# An antibody Fv against the Tir chaperone CesT

The surface of CesT covered by this binder combined exposed strands, a loop rich in acidic residues, and a small helical patch with its adjoining loop. The target was the Tir chaperone protein from Variovorax, or possibly one domain of it, and the binder was an antibody Fv with a heavy chain (HC) and a light chain (LC).

Target sequence: MSEARSPWREQFIDLALELRRQAGKPAASFQDAPDAPIGMKFHLDGVLFQVTHLDGTGTAADRFLLRCHFGPMPADQMDDALEQALSLNLGMARSGSGVLGIDESLDHLVYSCFVSLRGATHENISEALGDLARLAHEWRAAHAVTLH

Starting Fv: VH: DVQLQESGPSLVKPSQTLSLTCSVTGDSILFSIQSWIRKFPGNRLEYMGFVDDDYETGYNPSLKSRISITRDTSKNQYYLDLNSVTTEDTATYYCANRNLKYWGQGTLVTVSA VL: DIVLTQSPATLSVTPGNSVSLSCRASQSVGYRLHWYQQKSHESPRLLIKYAKYLLSGIPSRFSGSGSGTDFTLSINSVETEDFGMYFCQQSESDLYTFGGGTKLEIK

The predicted pose of the binder on its target:
């Protein structure tokens, strides 16, 4: 018998489904596995976001992982793109808690942070996603022009 | 650290289906994209195909009617099924991530009557 | 399919000497060409991605160059641990292909 989800996991599920609905994605369901990571992805303005609740039953259940894919690293301008990513990291440290890094599986520049479910609303999360999407588009534009 | 490990039979008879499992530890496969590669006797490498997190696949055309790559996020595993094998399918089989940076240790599969 | 042709098939070298390995693509792959080393009884090891970018932990005696259709892997002052198979691989197409390999062996 699948037992009750933790209050934090239920809050994560409700938030993730609302974010997905706002992104124009069809309704979805989660696996009923309270000990396992669950998550979903969606696009906002052409930018891929992934949200993951890693620990549905442990002491870290009050937070989730947010990842925003800025885009693939440009194969012909890797050094310049890396320097820009480091500069963006320094700037983001003044105003945020996440980091840009390389997803070595995809060679994507990815913004990653843990987000507290305490006080999280779809409104304040959606606002943060919009800001990240704008930054991702600025990064892509700088490198797409240069790459071509 | 992400680690990949292949498992399955080391001997398969011709015309049977070769079935292998790739077990992933150290990270969830929720959003991962995984590949299968094989190395023939004589050191030729062949990319067999991939499955992504939306269950979309891309298969080597030389294998297209015989190959199936699937995944199970609840077990954190990927699977390879290769149907109707012949002795020419004898190889060491590897699982790897999409950009082929992380590889399993490989498993030798011999197809013999 | 994008065919990658590696030459020579076998390269015999005395440790301390330098070598170059060639990989030629049947059509342009831009910079999406990667180099792997495989020693006996080991899995392939990624050395260089995107033609010229060494992965962390790879000795600086390895270098890569080229773009489009012609690529070179160079090993300056070969060491005994460098002997084994070397493969190129392209990622321009979703259907990745590998070169036939170059065996680097002691002379």
């Amino acid at each position: 018998m699948s037992e009750a989800r933790s209050p934090w996991r239920e809050q994560f599920i409700d938030l993730a489904l609302e974010l997905r609905r706002q992104a124009g994605k069809p309704a979805a369901s989660f696996q009923d596995a309270p000990d396992a990571p669950i998550g979903m992805k969606f696009h906002l303005d052409g930018v891929l976001f992934q949200v993951t609740h890693l620990d549905g039953t442990g002491t870290a259940a009050d937070r989730f992982l947010l990842r925003c894919h800025f885009g693939p690293m440009p194969a012909d301008q890797m050094d310049d793109a890396l320097e820009q990513a480091l500069s963006l990291n320094l700037g983001m440290a003044r105003s945020g808690s996440g980091v840009l890094g390389i997803d070595e599986s995809l060679d994507h520049l990815v913004y990653s942070c843990f987000v507290s479910l305490r006080g999280a609303t779809h409104e304040n999360i959606s606002e943060a996603l919009g800001d990240l999407a704008r930054l991702a588009h600025e990064w892509r534009a700088a490198h797409a022009v240069t790459l071509h | 650290d992400v680690q990949l490990q292949e498992s399955g039979p080391s001997l398969v008879k011709p015309s049977q289906t070769l079935s292998l499992t790739c077990s992933v530890t150290g990270d969830s496969i929720l959003f991962s994209i995984q590949s299968w590669i094989r190395k023939f006797p004589g050191n030729r490498l062949e990319y067999m195909g991939f499955v992504d997190d939306d269950y979309e696949t891309g298969y080597n055309p030389s294998l297209k009617s015989r190959i199936s790559i699937t995944r199970d996020t609840s077990k954190n595993q990927y699977y390879l099924d290769l149907n109707s094998v012949t002795t020419e399918d004898t190889a060491t089989y590897y699982c790897a991530n999409r950009n082929l940076k992380y590889w399993g240790q490989g498993t030798l599969v011999t197809v013999s009557a | 399919d994008i065919v990658l042709t590696q030459s020579p098939a076998t390269l015999s070298v005395t440790p301390g000497n330098s070598v170059s390995l060639s990989c030629r693509a049947s059509q342009s792959v831009g910079y999406r060409l990667h180099w792997y080393q495989q020693k006996s009884h080991e899995s392939p090891r990624l050395l260089i991605k995107y033609a010229k970018y060494l992965l962390s932990g790879i000795p600086s005696r390895f270098s890569g160059s080229g773009s489009g259709t012609d690529f070179t892997l160079s090993i300056n002052s070969v060491e005994t641990e460098d002997f084994g198979m070397y493969f190129c691989q392209q990622s321009e197409s979703d259907l990745y292909t590998f070169g036939g390999g170059t065996k680097l062996e002691i002379k």

All structures and outcomes here were predicted by computer, and none was measured. Numbering runs sequentially along each chain, without an antibody numbering scheme. Binder residues carry HC or LC, and unprefixed residues belong to the target. Each round altered the best design so far, called the template, and was compared with it.

## 1. HC Ile33

The first substitution was tryptophan in place of HC Ile33, a CDR-H1 residue that only grazed the target's Leu106. The variant ranked about level with the template and was not kept. The tryptophan packed against Leu106 and made a backbone hydrogen bond to Ser105, so a large ring fitted here, though without evident benefit.

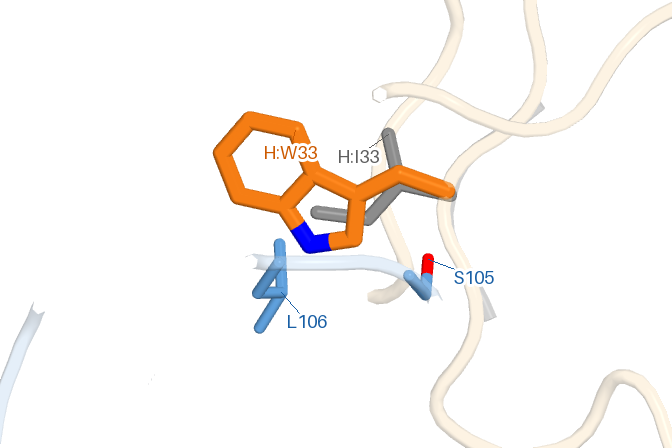
Tryptophan in place of HC Ile33 beside Ser105 and Leu106, with the old side chain gray, the new one orange and target residues blue. Here and below, any dashes link polar atoms that lie close in one sampled model; a bond that most other predictions lack is treated as absent in the text.

## 2. HC Asn99 and LC Tyr53

Tyrosine went in place of HC Asn99 in CDR-H3, and leucine in place of LC Tyr53 in CDR-L2. The asparagine had hydrogen-bonded to Asp107 and the backbone of Glu104 and Ser105, while the tyrosine had rested on helical Met78 and Asp79. By the model, this pair was far less likely to bind. No reliable pose emerged, so lost hydrogen bonds were only a possible explanation.

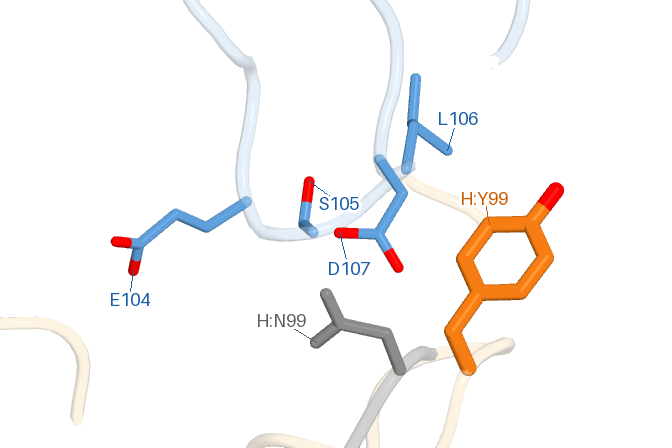
Tyrosine in place of HC Asn99, with the target loop from Glu104 to Asp107.

## 3. HC Asp53 and LC Lys49

This round put tryptophan in place of HC Asp53 in CDR-H2 and tyrosine in place of framework residue LC Lys49. The originals formed salt bridges with Lys41 and Asp107, respectively. The result ranked far worse, and the model could not place it with confidence. Neutral rings cannot pair charges, which may explain the drop, but the substitutions were not tested separately.

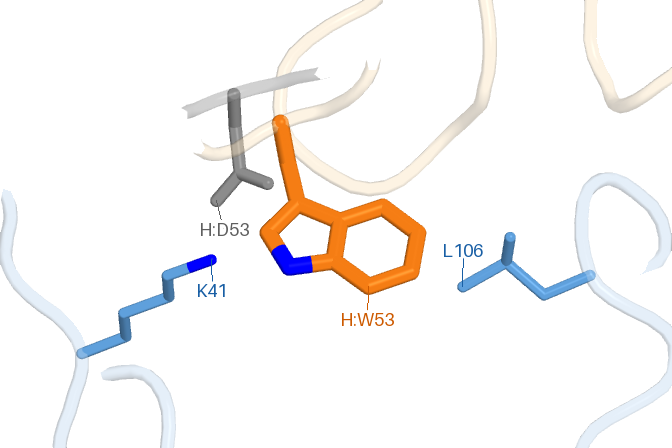
Tryptophan in place of HC Asp53, laid onto the template's pose near Lys41 and Leu106.

## 4. HC Arg98 and HC Asn99

Serine in place of HC Arg98, which brushed Ser105 and Leu106, accompanied tyrosine in place of the hydrogen-bonding HC Asn99. Together they ranked worse. The serine bonded to the backbone of Ser105 and the tyrosine packed on Ser105 and Leu106, but the asparagine's bonds vanished and HC Ser28 left Pro37. The new contacts apparently did not compensate.

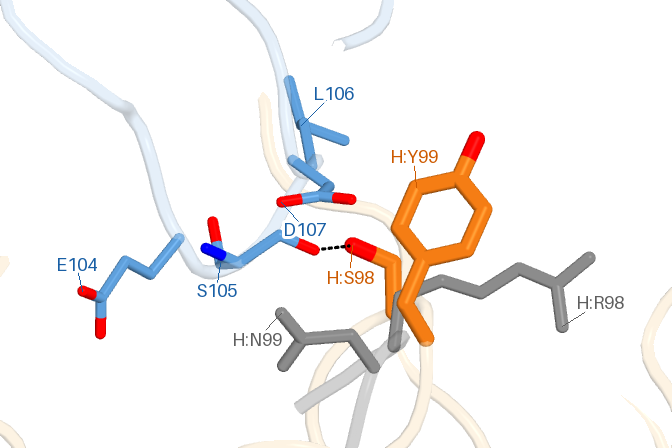
Serine in place of HC Arg98 and tyrosine in place of HC Asn99, with Glu104 through Asp107.

## 5. HC Leu30 and HC Asp53

Tryptophan was tried in place of HC Leu30, which lay on strand residues Ile38 and Gly39, with glutamine in place of HC Asp53, a salt-bridge partner of Lys41. Binding became far less likely by the model, and the pose was uncertain. Crowding at the strand or loss of the charge could have been responsible.

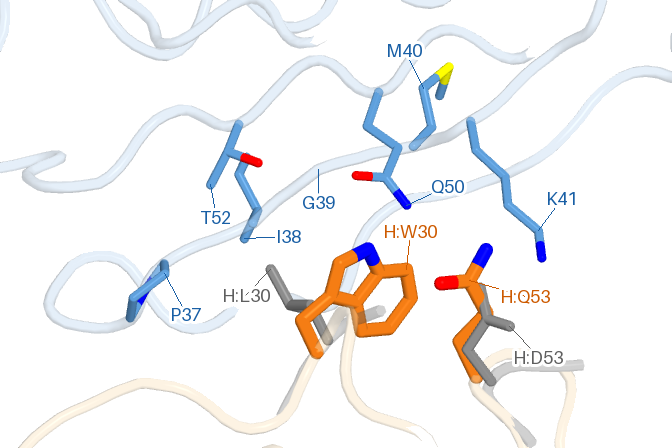
Tryptophan in place of HC Leu30 and glutamine in place of HC Asp53, laid onto the template's pose near Pro37 through Lys41, Gln50 and Thr52.

## 6. LC Tyr31 and LC Tyr53

Glycine went in place of both LC Tyr31, which covered Ala75 and Asp76 from CDR-L1, and LC Tyr53, which covered Met78 and Asp79. The template ranked above this variant and stayed. Neither glycine kept steady contact, and HC Ser28 lost Pro37. Removing both side chains probably left too little packing on the helical patch.

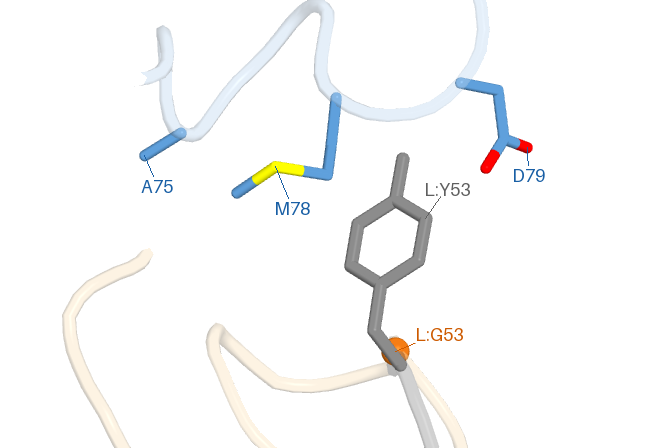
Glycine in place of LC Tyr53, with Ala75, Met78 and Asp79.

## 7. HC Lys101

Arginine was placed in CDR-H3 instead of HC Lys101, which barely reached Glu104. The ranking hardly moved, and the template was unchanged. The arginine packed on Leu106, while HC Arg98 gained a salt bridge to Glu104 but came near the like-charged Arg67. With HC Ser28 also leaving Pro37, gains and losses may have cancelled.

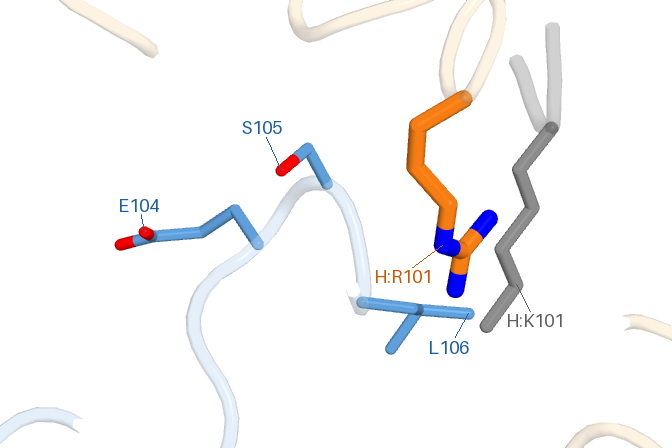
Arginine in place of HC Lys101, with Glu104, Ser105 and Leu106.

## 8. HC Phe31

Next came tryptophan in place of HC Phe31, whose ring lay across strand residues Gly39, Met40, Lys41 and Gln50. This ranked better and became the template. The tryptophan preserved that packing and added a hydrogen bond to Thr52. Glycine leaves room for a flat ring against a strand, and the indole offers an NH donor that phenylalanine lacks, which probably explains the gain.

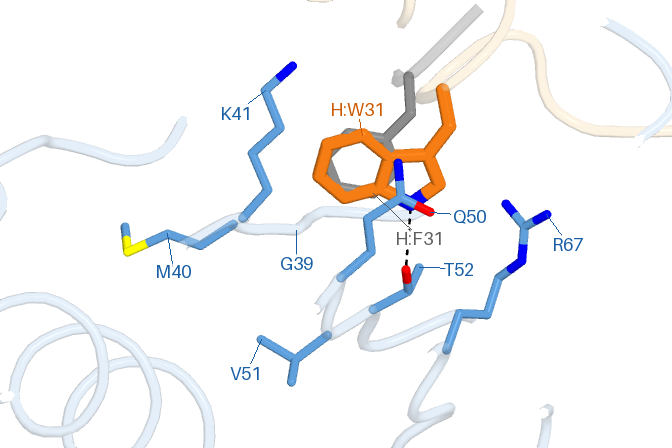
Tryptophan in place of HC Phe31, with Gly39 through Lys41, Gln50 through Thr52, and Arg67.

## 9. HC Ile33 and HC Tyr102

Tryptophan in place of HC Ile33, now packed on Leu106, was combined with arginine in place of HC Tyr102, a CDR-H3 residue that touched and hydrogen-bonded to Glu104. The model judged the pair more likely to bind, and both substitutions were carried forward.

The tryptophan again packed on Leu106 and made a backbone hydrogen bond to Ser105. The arginine formed a salt bridge with Glu104, although HC Asn97 lost its bond to that residue's backbone. Since the tryptophan alone had been neutral on the earlier template, charge pairing was a plausible contributor, but this round did not isolate it.

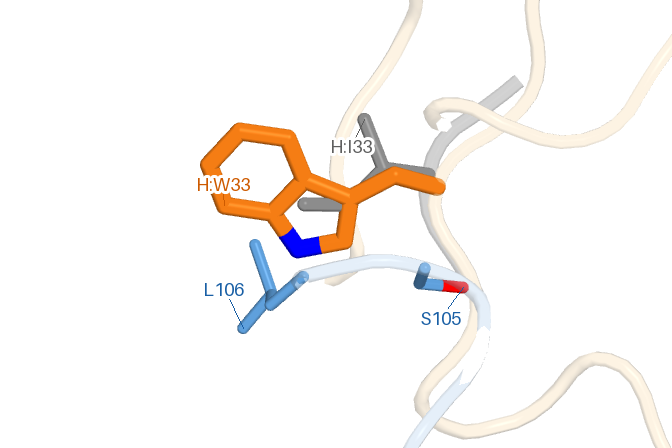
Tryptophan in place of HC Ile33, with Ser105 and Leu106.

## 10. HC Ser28 and LC Tyr53

This variant had glycine in place of HC Ser28, which skimmed Pro37, and isoleucine in place of LC Tyr53, which packed on Met78. It ranked far below the template. Without a dependable pose, the contacts could not show why.

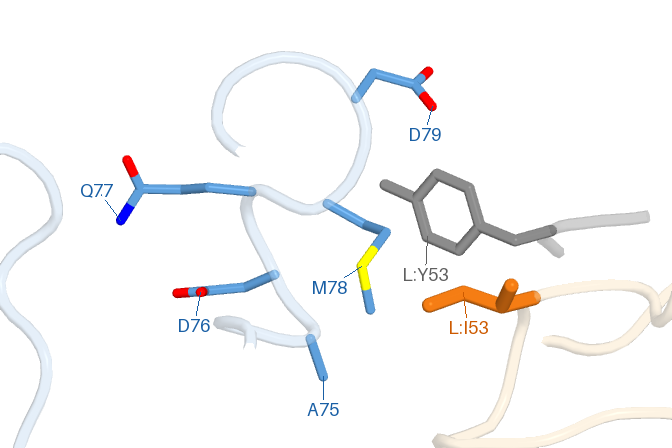
Isoleucine in place of LC Tyr53, with Ala75 through Asp79.

## 11. HC Trp31 and HC Ser32

Leucine went in place of HC Trp31, the ring on the strands and Thr52, and tryptophan in place of HC Ser32, which grazed Ser105. The predicted chance of binding fell sharply.

The leucine touched Arg67 instead of the strand patch, and the new tryptophan still barely met Ser105. CDR-H2 changed partners too: HC Asp54 traded Lys41 for Arg20, HC Asp52 paired with Lys41, and HC Asp53 bonded to Gln50. This suggested a shifted interface, with a ring at HC position 32 unable to replace the one at 31.

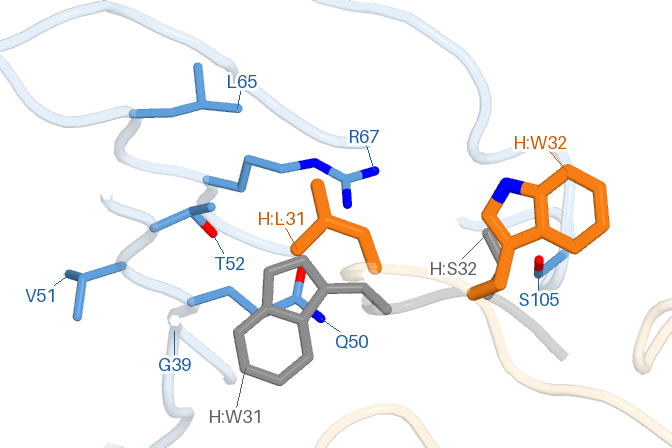
Leucine in place of HC Trp31 and tryptophan in place of HC Ser32, with Gly39, Gln50 through Thr52, Leu65, Arg67 and Ser105.

## 12. HC Ser28 and LC Tyr50

Aspartate in place of HC Ser28, at the edge of Pro37, came with serine in place of LC Tyr50. That CDR-L2 tyrosine packed on Ala75, Met78 and Asp107 and hydrogen-bonded to the last. The combination ranked worse and was dropped. The aspartate packed on Pro37, but the serine reached only Ala75, probably being too short to span the helical patch and the acidic loop.

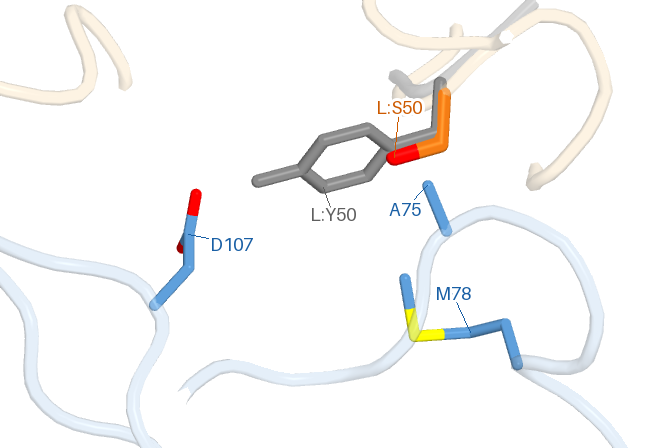
Serine in place of LC Tyr50, with Ala75, Met78 and Asp107.

## 13. HC Asn97 and LC Tyr53

The substitutions were arginine in place of HC Asn97, a CDR-H3 residue in slight contact with Glu104, and asparagine in place of LC Tyr53 on Met78. This design ranked better and took over as the template.

The arginine packed on Glu104 and Ser105, and the asparagine kept the Met78 contact. HC Val2 now met Glu104, and HC Arg98 and HC Asn99 packed on Leu106. Meanwhile HC Asn99 stopped packing on Asp107, and HC Lys101 lost a salt bridge to Glu104. A closer fit around the loop may have helped, though neither substitution could be credited alone.

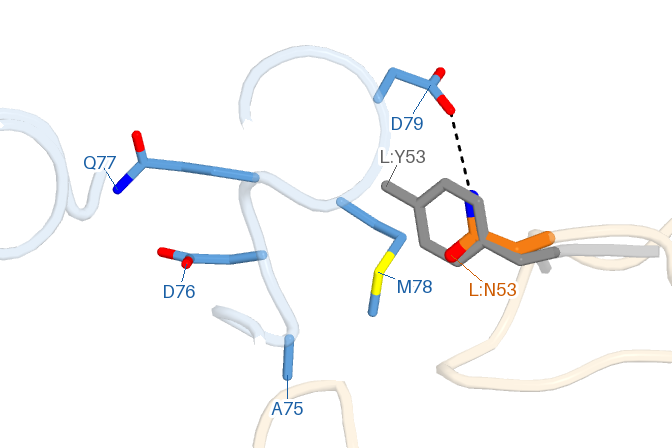
Asparagine in place of LC Tyr53, with Ala75 through Asp79.

## 14. HC Trp31 and HC Trp33

Phenylalanine went in place of HC Trp31, on the strands, and threonine in place of HC Trp33, on Ser105 and Leu106. A large fall in rank followed. The phenylalanine kept the strand packing but lacked the Thr52 bond, while the threonine kept the backbone bond to Ser105 but lost Leu106. Either loss could have mattered, and a new contact between HC Leu30 and Gly39 did not offset them.

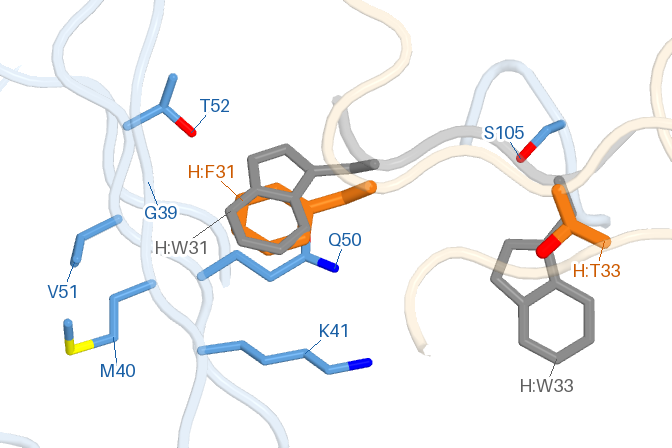
Phenylalanine in place of HC Trp31 and threonine in place of HC Trp33, with Gly39 through Lys41, Gln50 through Thr52, and Ser105.

## 15. HC Trp31 and HC Arg102

Phenylalanine in place of HC Trp31, the partner of Thr52, was paired with tyrosine in place of HC Arg102, the salt-bridge partner of Glu104. These starting residues made the design far less likely to bind, by the model. Both rings still packed on the target, but the hydrogen bond and salt bridge disappeared, and HC Val2 left Glu104. Packing alone seemed a poor replacement for those polar interactions.

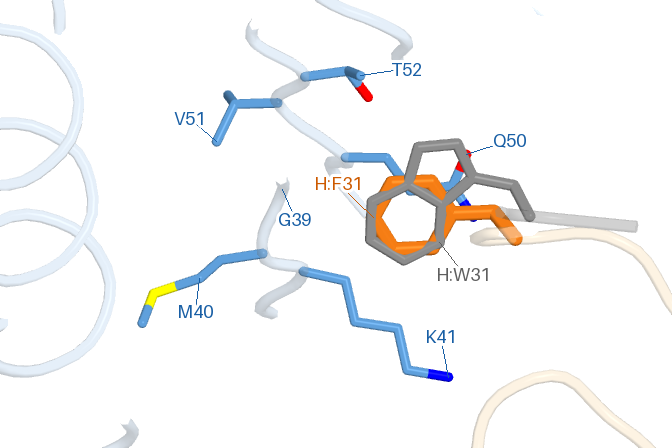
Phenylalanine in place of HC Trp31, with Gly39 through Lys41 and Gln50 through Thr52.

## 16. HC Asn99

Tyrosine in place of HC Asn99 was now tested alone. The asparagine bonded to Asp107 and the Glu104 backbone, made a backbone-to-backbone bond with Ser105, and packed on Ser105 and Leu106. The variant ranked far worse.

The tyrosine packed on Ser105 through Asp107 but made none of those bonds. HC Lys101 regained its salt bridge, yet HC Val2 left Glu104, and LC Tyr31 and LC Arg32 left Ala75. The loop apparently needed the compact amide, consistent with rounds 2 and 4.

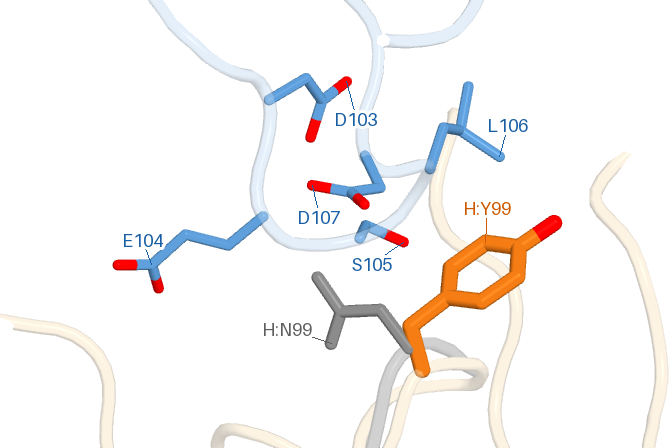
Tyrosine in place of HC Asn99, with Asp103 through Asp107.

## 17. LC Tyr31

Glutamate was tried in place of LC Tyr31, which packed on Ala75 and Asp76. The model rated it about as likely to bind as the template, which was retained. The glutamate kept the same contacts, suggesting that this position did not require a ring.

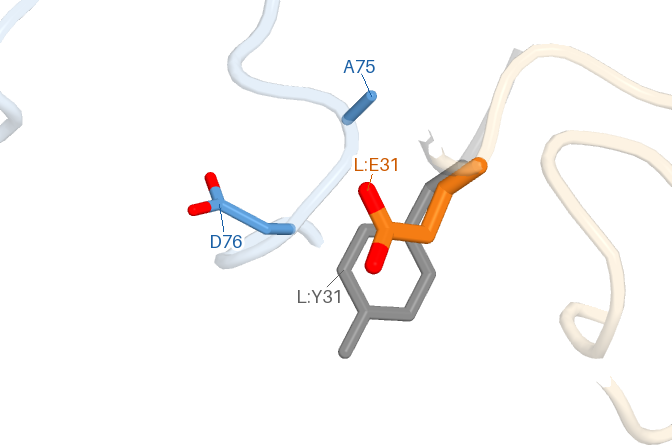
Glutamate in place of LC Tyr31, with Ala75 and Asp76.

## The best design and what the predictions favored

The design from round 13 was the best overall, ranking far above the start with a confidently predicted interface. Its substitutions were HC Trp31, HC Trp33, HC Arg97, HC Arg102 and LC Asn53.

Final Fv: VH: DVQLQESGPSLVKPSQTLSLTCSVTGDSILWSWQSWIRKFPGNRLEYMGFVDDDYETGYNPSLKSRISITRDTSKNQYYLDLNSVTTEDTATYYCARRNLKRWGQGTLVTVSA VL: DIVLTQSPATLSVTPGNSVSLSCRASQSVGYRLHWYQQKSHESPRLLIKYAKNLLSGIPSRFSGSGSGTDFTLSINSVETEDFGMYFCQQSESDLYTFGGGTKLEIK

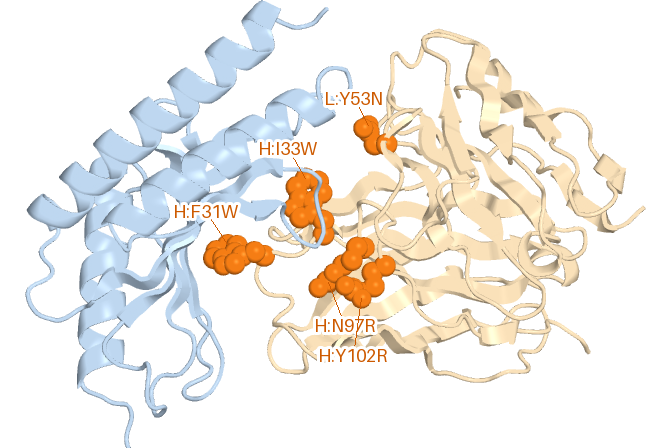
The final complex, with the target pale blue, the binder pale orange and side chains that differ from the start as orange spheres.

On the strands, the predictions favored tryptophan at HC position 31, covering Gly39 through Lys41 and Gln50 while bonding to Thr52. HC Leu30 packed alongside it, and HC Asp53 and HC Asp54 paired with Lys41.

At the acidic loop, they favored the small hydrogen-bonding amide of HC Asn99. The best design surrounded it with HC Arg97 and HC Arg102 at Glu104, HC Trp33 on Leu106, and LC Lys49 and LC Tyr50 at Asp107, although the evidence for these came from paired substitutions. Near the helix, LC position 31 accepted tyrosine or glutamate, and asparagine at LC position 53 sufficed to reach Met78.

The clearest substitution to avoid was tyrosine at HC position 99. The predictions also disfavored combinations that shrank HC Trp31 or LC Tyr50, removed the charges facing Lys41, Glu104 or Asp107, or reduced LC positions 31 and 53 together to glycine.